# Designing a minibinder for a Eubacteriales molecular chaperone

The target was a molecular chaperone from Eubacteriales.

Target sequence: MCQGENIMEDNRREEKEALKVLTEYSPKLLKSMRNVMEELHGNRQPDTDEYLLSIIKGMNWEIQVLNGTMDYLNEIEQLIDKQAANALFVNFSKIYQKKDDEKLAEVFEKDMIPFFEKLEEVAKVKMN

Starting binder: EFDYLFAKLFDEEDEDESEEEKLEKKLKLLKLLIKVPKIIIAMLLSRDGGPEYAEPYKSDEFEAFEDYLKELIEKAQ

Computed backbone of the complex, before any changes:
């Protein structure tokens, strides 16, 4: 009898594992966001744009963890609002394309950092 | 030349897919995501990353994840 072959049981196990991995690396992403926010506030370095692209890739990874686990995260009560999250990501993309450092730093401070802090908190609860 | 930007999460409401098919897609995604954490660290810490983070950067899993993101972003546009 194969106890681990139920796709729902396998899915739940992997959801929790992905959330655990997210909580292990999320502090580094958040620190990087704060670092690049300071660089965008008039302390640009020669590699600030490459650093920003790396941060965006890290954000994308966490967003895909959210995409794969959102039904689980929200199964008892809505902890993450999908439409509100998408609106944040769309707005970030629009501001990024304008190449306005000050507005982008503001979006990190007011929108992105709080969202990913919330995601980490939810992940810590649901990874168990 | 090619800029990966996320614009929105994809909605899973493909009405042609069964619940089993949706779960199978989610499981494949999660297994991929779990295998790339060192790569994510290397990307986040490229300025401060140590040599030990460089080797996962070239894994088959990282390339699969990059391909997945590229396709996802192209579909969102």

All structures here were modelled, so every binding effect is a prediction rather than a measurement.

## 1. Positions 4 and 72

The first variant put asparagine in place of Tyr4, in the binder's opening loop, and valine in place of Leu72, in its third helix. The old residues grazed target Ile56 and Gln64, respectively. Versus the starting design, it was predicted to bind better and became the template. Both new side chains stayed peripheral, but the backbones of binder Asp3 and Leu5 gained hydrogen bonds to target Gln97 and Asn60, suggesting a better-seated loop.

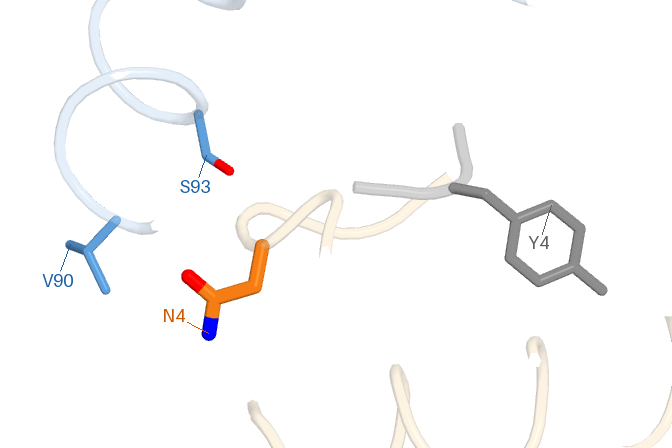
Asparagine in place of Tyr4 near target Val90 and Ser93, the old binder overlaid on the new pose, with the old side chain gray, the new orange and target residues blue. Only one of the repeated predictions is pictured each time, with dashes for its possible hydrogen bonds; the discussion ignores those that don't recur across predictions.

## 2. Positions 41, 47 and 66

Next came valine in place of Ile41, leucine in place of Arg47 and glycine in place of Glu66. Ile41, in the binder's first helix, lay against target Tyr25 and Lys28. Arg47 formed salt bridges with target Glu39 and Asp47, and Glu66 with target Lys57. The swaps left a far weaker predicted binder, with no reliable placement. Removing charge pairs at both sites may have been costly.

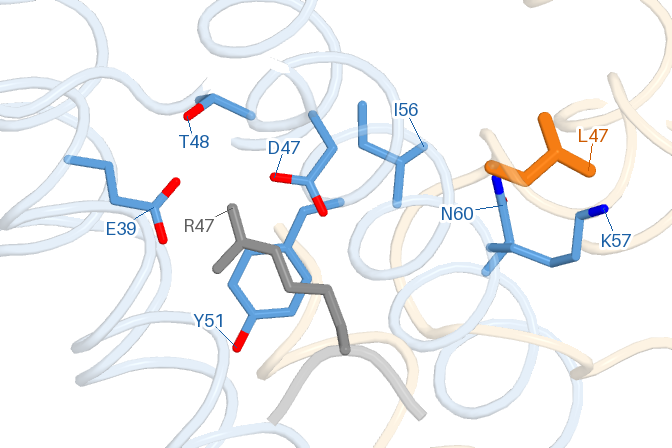
Leucine in place of Arg47, overlaid on the earlier pose near target Glu39, Asp47 and Tyr51.

## 3. Positions 8 and 68

This variant had alanine in place of Lys8, which contacted target Asn67 and Asn86, and histidine in place of Tyr68, which rested on target Gln64. In comparison to the template, it showed about the same predicted affinity and was not kept. Ala8 only brushed its partners, while His68 hydrogen-bonded to Gln64. Either both sites were tolerant or the effects cancelled.

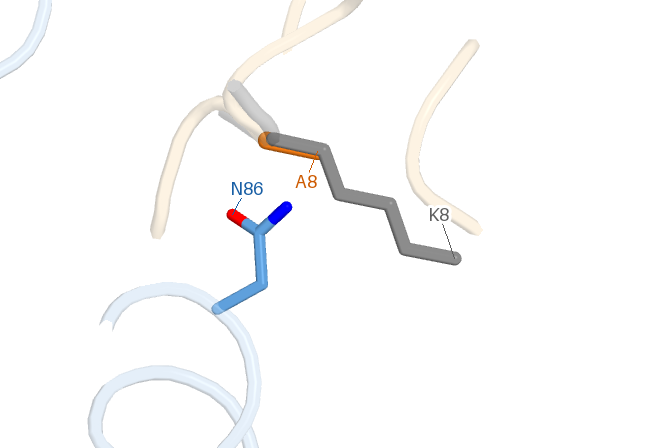
Alanine in place of Lys8 beside target Asn86.

## 4. Positions 9 and 62

The swaps were arginine in place of Leu9 and leucine in place of Phe62. Leu9 nestled among target Leu66, Asn67, Met70, Lys82, Asn86 and Phe89, while Phe62 leaned on target Lys57. The pair likely disfavored complex formation, according to the model. Arg9 merely skimmed Asn86, Leu62 disengaged, and the loop lost backbone hydrogen bonds to Asn67. A charged group probably suited Leu9's partly hydrophobic pocket poorly.

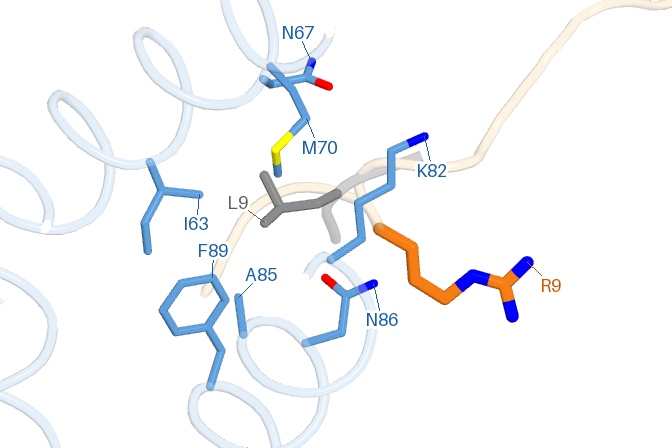
Arginine in place of Leu9 near target Met70, Asn86 and Phe89.

## 5. Positions 23, 27 and 34

The binder's first helix received valine in place of Leu23, proline in place of Leu27 and alanine in place of Ile34. These residues had covered a target helix from Ile7 to Ala18. With the swaps in place, the binder appeared to fall far below the template in predicted binding and could not be placed convincingly. Proline may have disrupted the helix, compounding the loss of side-chain bulk.

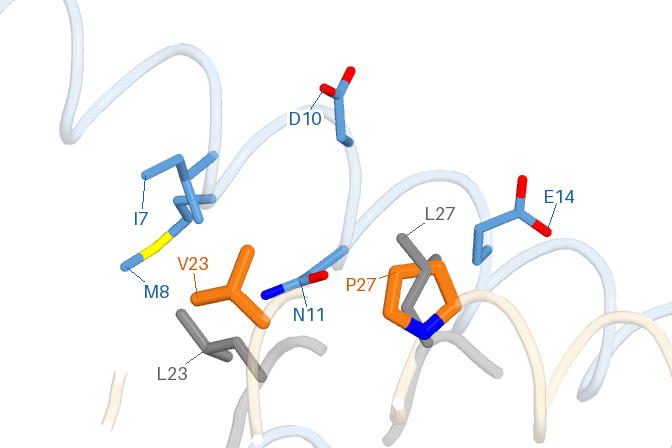
Proline in place of Leu27 and valine in place of Leu23 near target Ile7, Asn11 and Glu14.

## 6. Positions 6 and 23

This variant carried leucine in place of Phe6 and lysine in place of Leu23. Phe6 occupied a hydrophobic pocket including target Met59, Ile63, Phe89 and Phe92, and Leu23 touched target Ile7, Met8 and Asn11. Versus the template, it was predicted to bind better and was carried forward. Leu6 retained those core pocket contacts, and Lys23 kept the backbone hydrogen bond to Asn11. Shrinking contacts did not explain the gain, but the pocket evidently needed no aromatic ring.

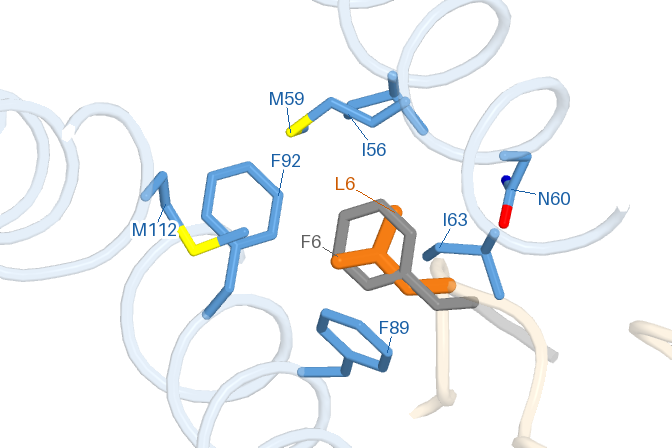
Leucine in place of Phe6 among target Met59, Ile63, Phe89 and Phe92.

## 7. Positions 7 and 8

The loop took valine in place of Ala7 and glutamate in place of Lys8, whose backbones hydrogen-bonded to target Asn60 and Asn67, respectively. The swaps left a weaker predicted binder. Val7 added contact with Asn60, while Glu8 lay against target Asn86 and Val90 without the Asn67 bond. The loop may have shifted unfavorably.

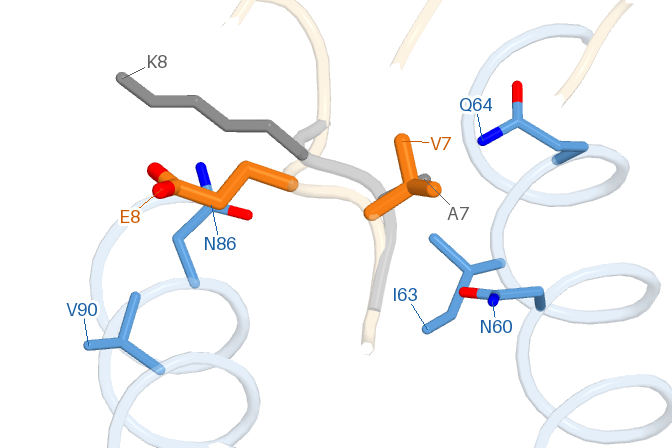
Valine in place of Ala7 and glutamate in place of Lys8 near target Asn60, Asn86 and Val90.

## 8. Positions 5, 7 and 8

Glycine in place of Leu5 joined valine in place of Ala7 and glutamate in place of Lys8. Leu5 touched target Ile56, Ser93 and Tyr96. In comparison to the template, this binder showed a loss of predicted affinity. Gly5 kept only its backbone bond to target Asn60, and binder Asp3 released target Gln97. Glycine plausibly cost packing and loosened the loop.

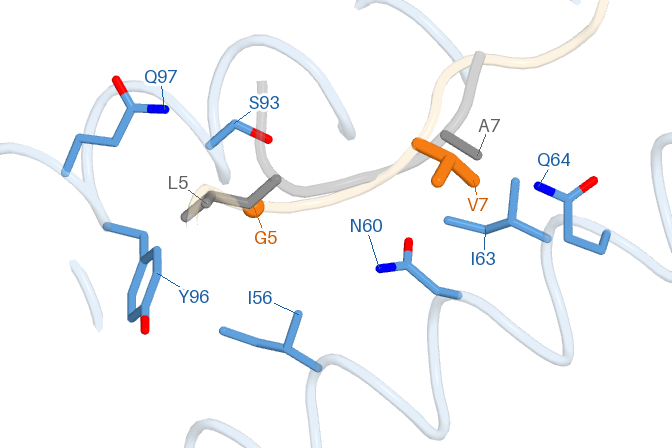
Glycine in place of Leu5 and valine in place of Ala7 near target Ile56, Asn60 and Tyr96.

## 9. Positions 5, 7 and 53

Glycine in place of Leu5 and valine in place of Ala7 recurred, now with lysine in place of Tyr53, a second-helix residue without lasting target contact. The combination was predicted to disfavor complex formation. Lys53 also stayed clear, and the loop again lost bonds to target Asn67 and Gln97. Val7 was common to this and the previous two variants, making it a suspect, though it was never tested alone.

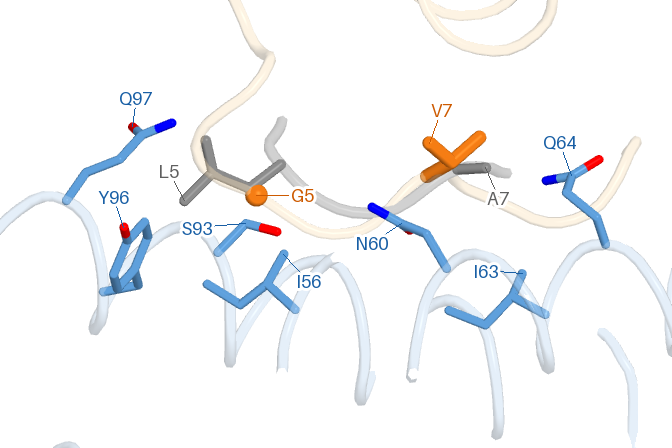
Glycine in place of Leu5 and valine in place of Ala7 near target Asn60, Ser93 and Gln97.

## 10. Positions 9, 30 and 42

The swaps were threonine in place of Leu9, glutamate in place of Leu30 and glycine in place of Ala42. Leu9 filled its pocket by target Phe89, Leu30 met target Glu14, Glu15 and Gly68, and Ala42 touched target Tyr25. With these in place, the modelled binder appeared to underperform the template badly, finding no dependable position. Threonine may have underfilled the pocket, and Glu30 would have faced like charges.

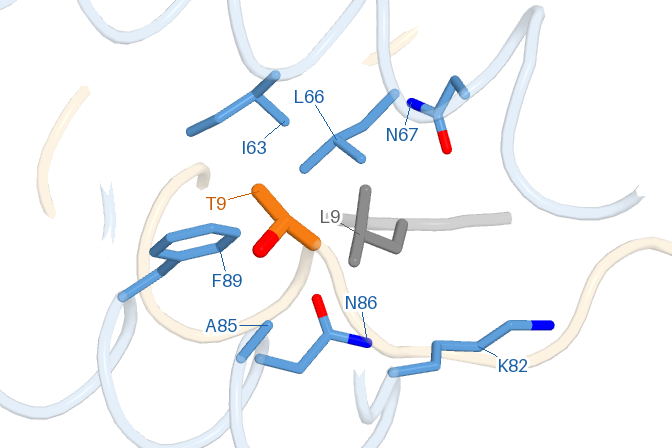
Threonine in place of Leu9, overlaid on the earlier pose near target Leu66, Asn86 and Phe89.

## 11. Positions 34 and 41

This variant had lysine in place of Ile34, which lay against target Glu14, Glu17 and Ala18, and glutamate in place of Ile41, then touching target Trp61. Versus the template, it was predicted to bind worse. Yet Lys34 formed salt bridges with Glu14 and Glu17, and Glu41 with target Lys28. Burying charge carries a desolvation cost, which these pairs perhaps failed to repay.

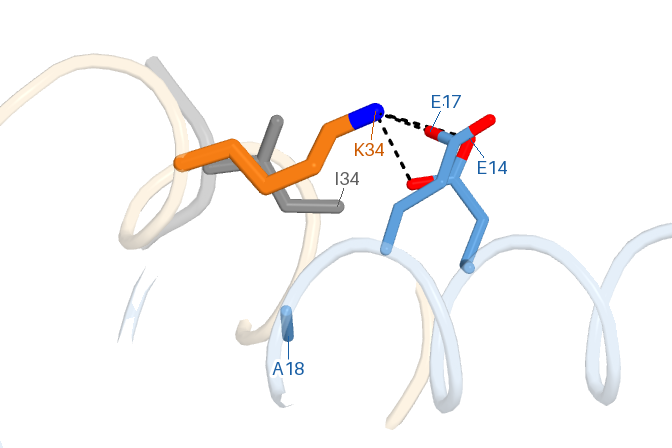
Lysine in place of Ile34 beside target Glu14, Glu17 and Ala18.

## 12. Positions 10, 43 and 45

Next came threonine in place of Phe10, leucine in place of Met43 and glutamate in place of Leu45. Phe10 rested on target Asn67 and bonded through its backbone to Asn67 and Lys82. Met43 had no persistent partner, and Leu45 grazed target Ser54. The swaps left a stronger predicted binder, which became the template. Thr10 kept the backbone bonds, Leu43 brushed target Ser54 and Lys57, and Glu45 paired with target Lys28. That salt bridge may have helped because it sacrificed little packing.

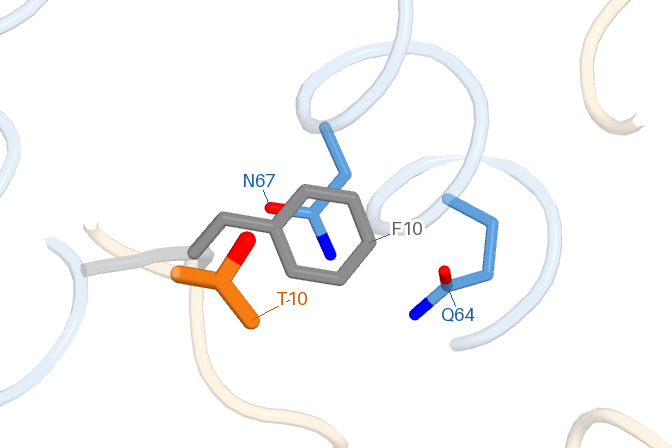
Threonine in place of Phe10 near target Gln64 and Asn67.

## 13. Positions 27 and 53

The swaps were lysine in place of Leu27, which touched target Asn11 and Glu14, and lysine in place of Tyr53, still away from the target. In comparison to the template, this binder showed lower predicted affinity. Lys27 kept the same partners without forming a salt bridge, and Lys53 made no lasting contact. The contacts offered no clear explanation.

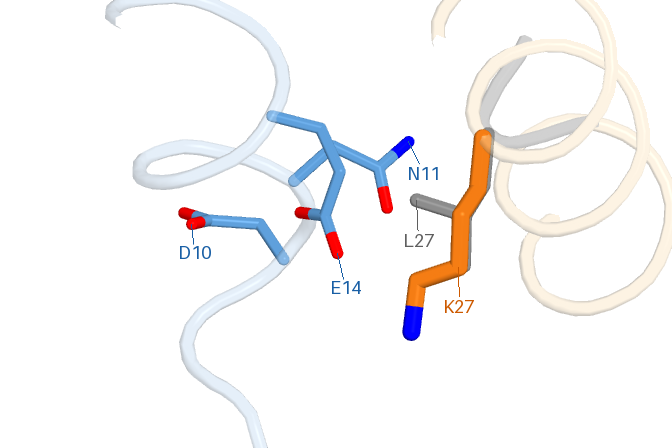
Lysine in place of Leu27 near target Asp10, Asn11 and Glu14.

## 14. Positions 5 and 34

Glycine in place of Leu5 was paired with lysine in place of Ile34. Leu5 touched target Ile56 and Tyr96, and Ile34 target Glu14, Glu17 and Ala18. Together they likely disfavored complex formation strongly, by prediction. Lys34 again formed its salt bridges, but Gly5 lost the side-chain contacts, and backbone bonds to target Asn11, Asn67 and Gln97 disappeared. Weakening two separate patches may have compounded the damage.

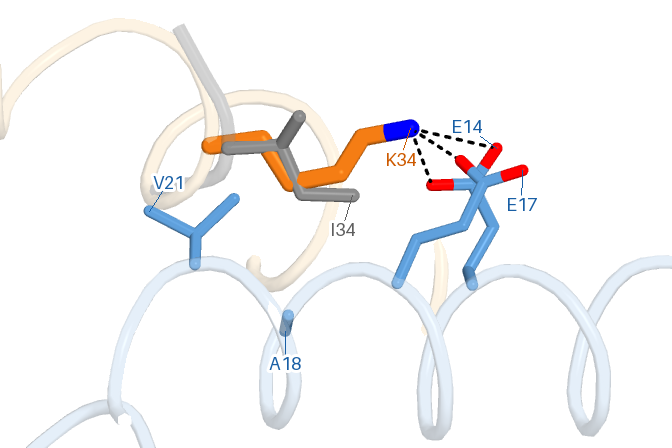
Lysine in place of Ile34 near target Glu14, Glu17, Ala18 and Val21.

## 15. Positions 3, 29 and 44

This variant carried glutamate in place of Asp3, asparagine in place of Leu29 and glutamine in place of Leu44. Asp3's backbone bonded to target Gln97, Leu29 skimmed the surface near target Gln64, and Leu44 sat among target Tyr25, Lys28, Leu29, Ser54 and Ile55. With these in place, the binder appeared to trail the template in predicted binding. Glu3 kept its bond, Asn29 disengaged, and Gln44 hydrogen-bonded to Tyr25 and the Ser54 backbone. Those bonds were probably a poor exchange for hydrophobic packing.

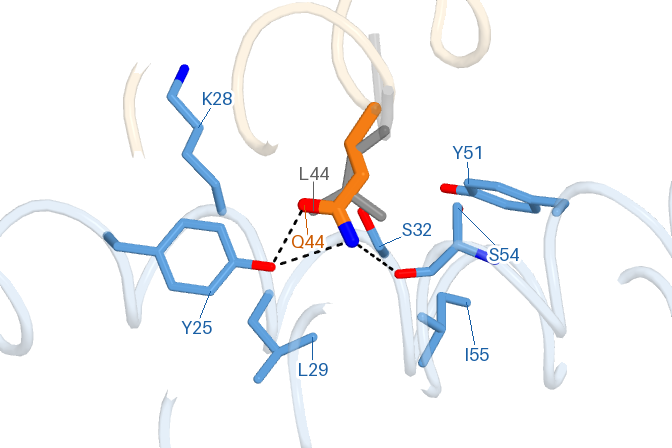
Glutamine in place of Leu44 among target Tyr25, Leu29, Ser54 and Ile55.

## 16. Positions 27, 33 and 62

The swaps were arginine in place of Leu27, isoleucine in place of Leu33 and valine in place of Phe62. Leu27 touched target Asn11 and Glu14, Leu33 target Trp61, Gln64 and Val65, and Phe62 target Lys57. Versus the template, the variant was predicted to bind far worse. Arg27 gained a salt bridge to Glu14, Ile33 kept its partners, and Val62 lost contact. These modest changes hardly explained the drop, though beta-branched residues might have strained the helices.

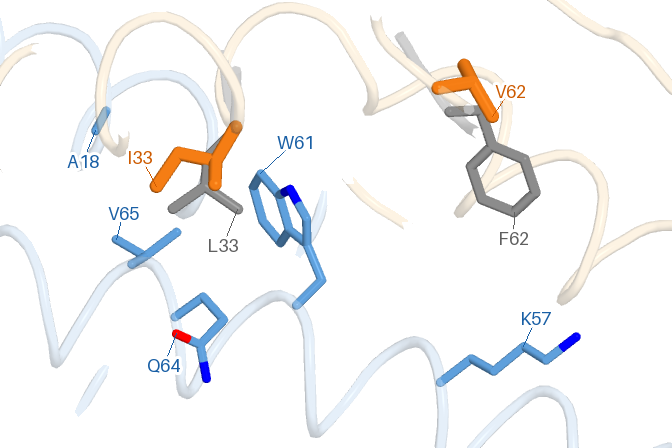
Isoleucine in place of Leu33 and valine in place of Phe62 near target Lys57, Trp61 and Val65.

## 17. Positions 2, 44 and 65

This variant had tryptophan in place of Phe2, isoleucine in place of Leu44 and tyrosine in place of Phe65. Phe2 grazed target Gln97, Leu44 filled the pocket by target Ile55, and Phe65 rested on target Trp61. The swaps left a stronger predicted binder, the new template. Trp2 had no stable partner, and Ile44 touched only target Ser54 and Ile55. Tyr65 kept the ring contact, reached target Gln64 and hydrogen-bonded to the Trp61 backbone, a plausible source of the gain.

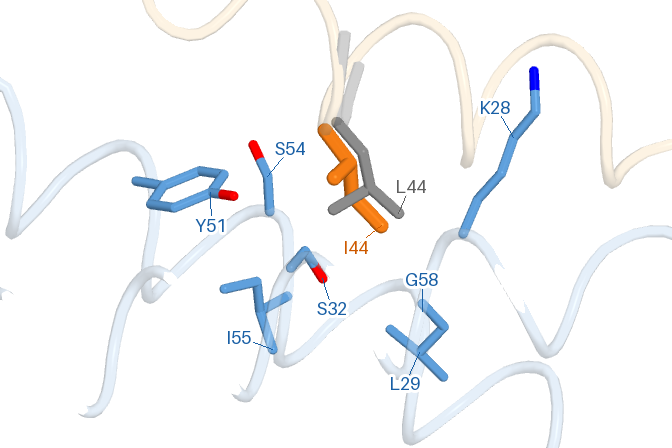
Isoleucine in place of Leu44 near target Leu29, Ser54 and Ile55.

## 18. Positions 41 and 65

Next came glutamate in place of Ile41, which lay against target Tyr25 and Lys28, and phenylalanine in place of Tyr65, the partner of target Trp61 and Gln64. In comparison to the template, this binder showed a large loss of predicted affinity. Glu41 again paired with Lys28, while Phe65 lost the hydrogen bond and the Gln64 contact. Both the added charge and the missing hydroxyl may have contributed.

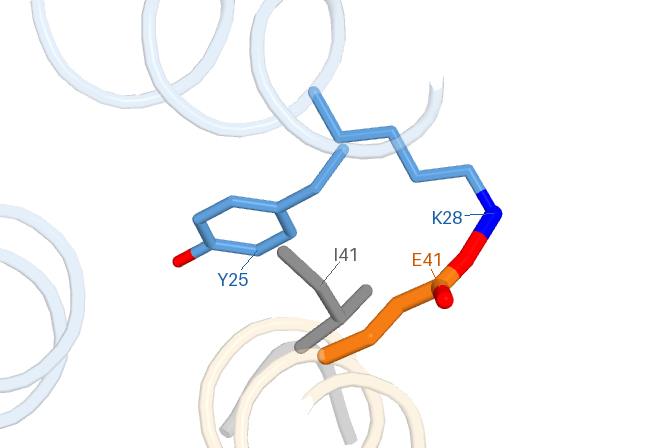
Glutamate in place of Ile41 beside target Tyr25 and Lys28.

## 19. Positions 5, 44 and 65

The swaps were glycine in place of Leu5, leucine in place of Ile44 and phenylalanine in place of Tyr65. Leu5's backbone bonded to target Asn60, Ile44 touched target Ser54 and Ile55, and Tyr65 engaged target Trp61 and Gln64. The set was predicted to disfavor complex formation strongly. Gly5 kept its bond and Leu44 regained target Tyr25 and Leu29, but Phe65 again lacked the hydrogen bond. This supported a role for the hydroxyl without isolating it.

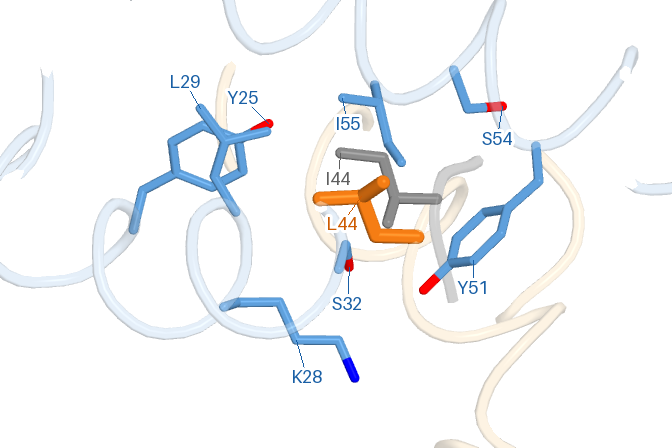
Leucine in place of Ile44 among target Tyr25, Leu29, Ser54 and Ile55.

## The final design

Variant 17, which accumulated the swaps of variants 1, 6 and 12, was best overall. It had a confidently modelled interface and was predicted to bind far better than the starting design.

Final binder: EWDNLLAKLTDEEDEDESEEEKKEKKLKLLKLLIKVPKIIIALIESRDGGPEYAEPYKSDEFEAYEDYLKEVIEKAQ

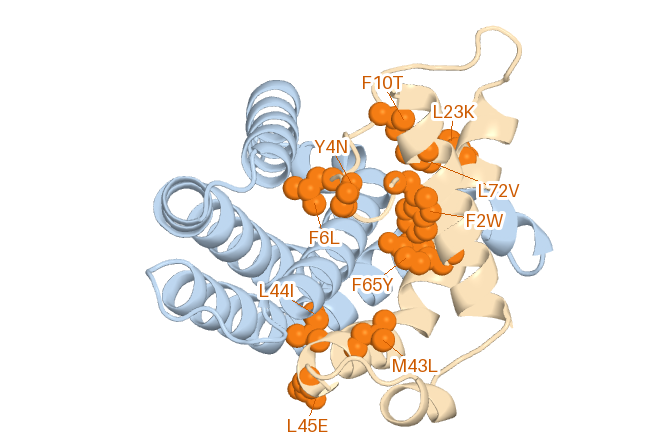
The final complex, with the target pale blue, the binder pale orange and side chains differing from the start as orange spheres.

## What this target wants

Because swaps always came in groups, these preferences are inferences. In the binder's opening loop, the predictions favor leucine at 6, against target Met59, Ile63, Phe89 and Phe92, and leucine at 9, against target Leu66, Met70 and Phe89. They also favor keeping Leu5 and a small Ala7, with backbone hydrogen bonds to target Asn60, Asn67 and Asn86 securing the loop.

Along the first helix, they favor aliphatic side chains at binder positions 27, 30, 33, 34, 41 and 44, even opposite charged target residues. In the third helix, they favor tyrosine at 65, which both covered target Trp61 and bonded to its backbone. The favored charge pairs were binder Lys26 with target Asp71, Glu45 with target Lys28, Arg47 with target Glu39 and Asp47, and Glu66 with target Lys57.

The predictions argue against glycine at binder position 5, valine at 7, proline at 27, a smaller residue at 62 and polar replacements for the hydrophobic anchors. New salt bridges from binder positions 27, 34 and 41 all came with weaker predicted binding, so charge seems best added where it displaces little packing.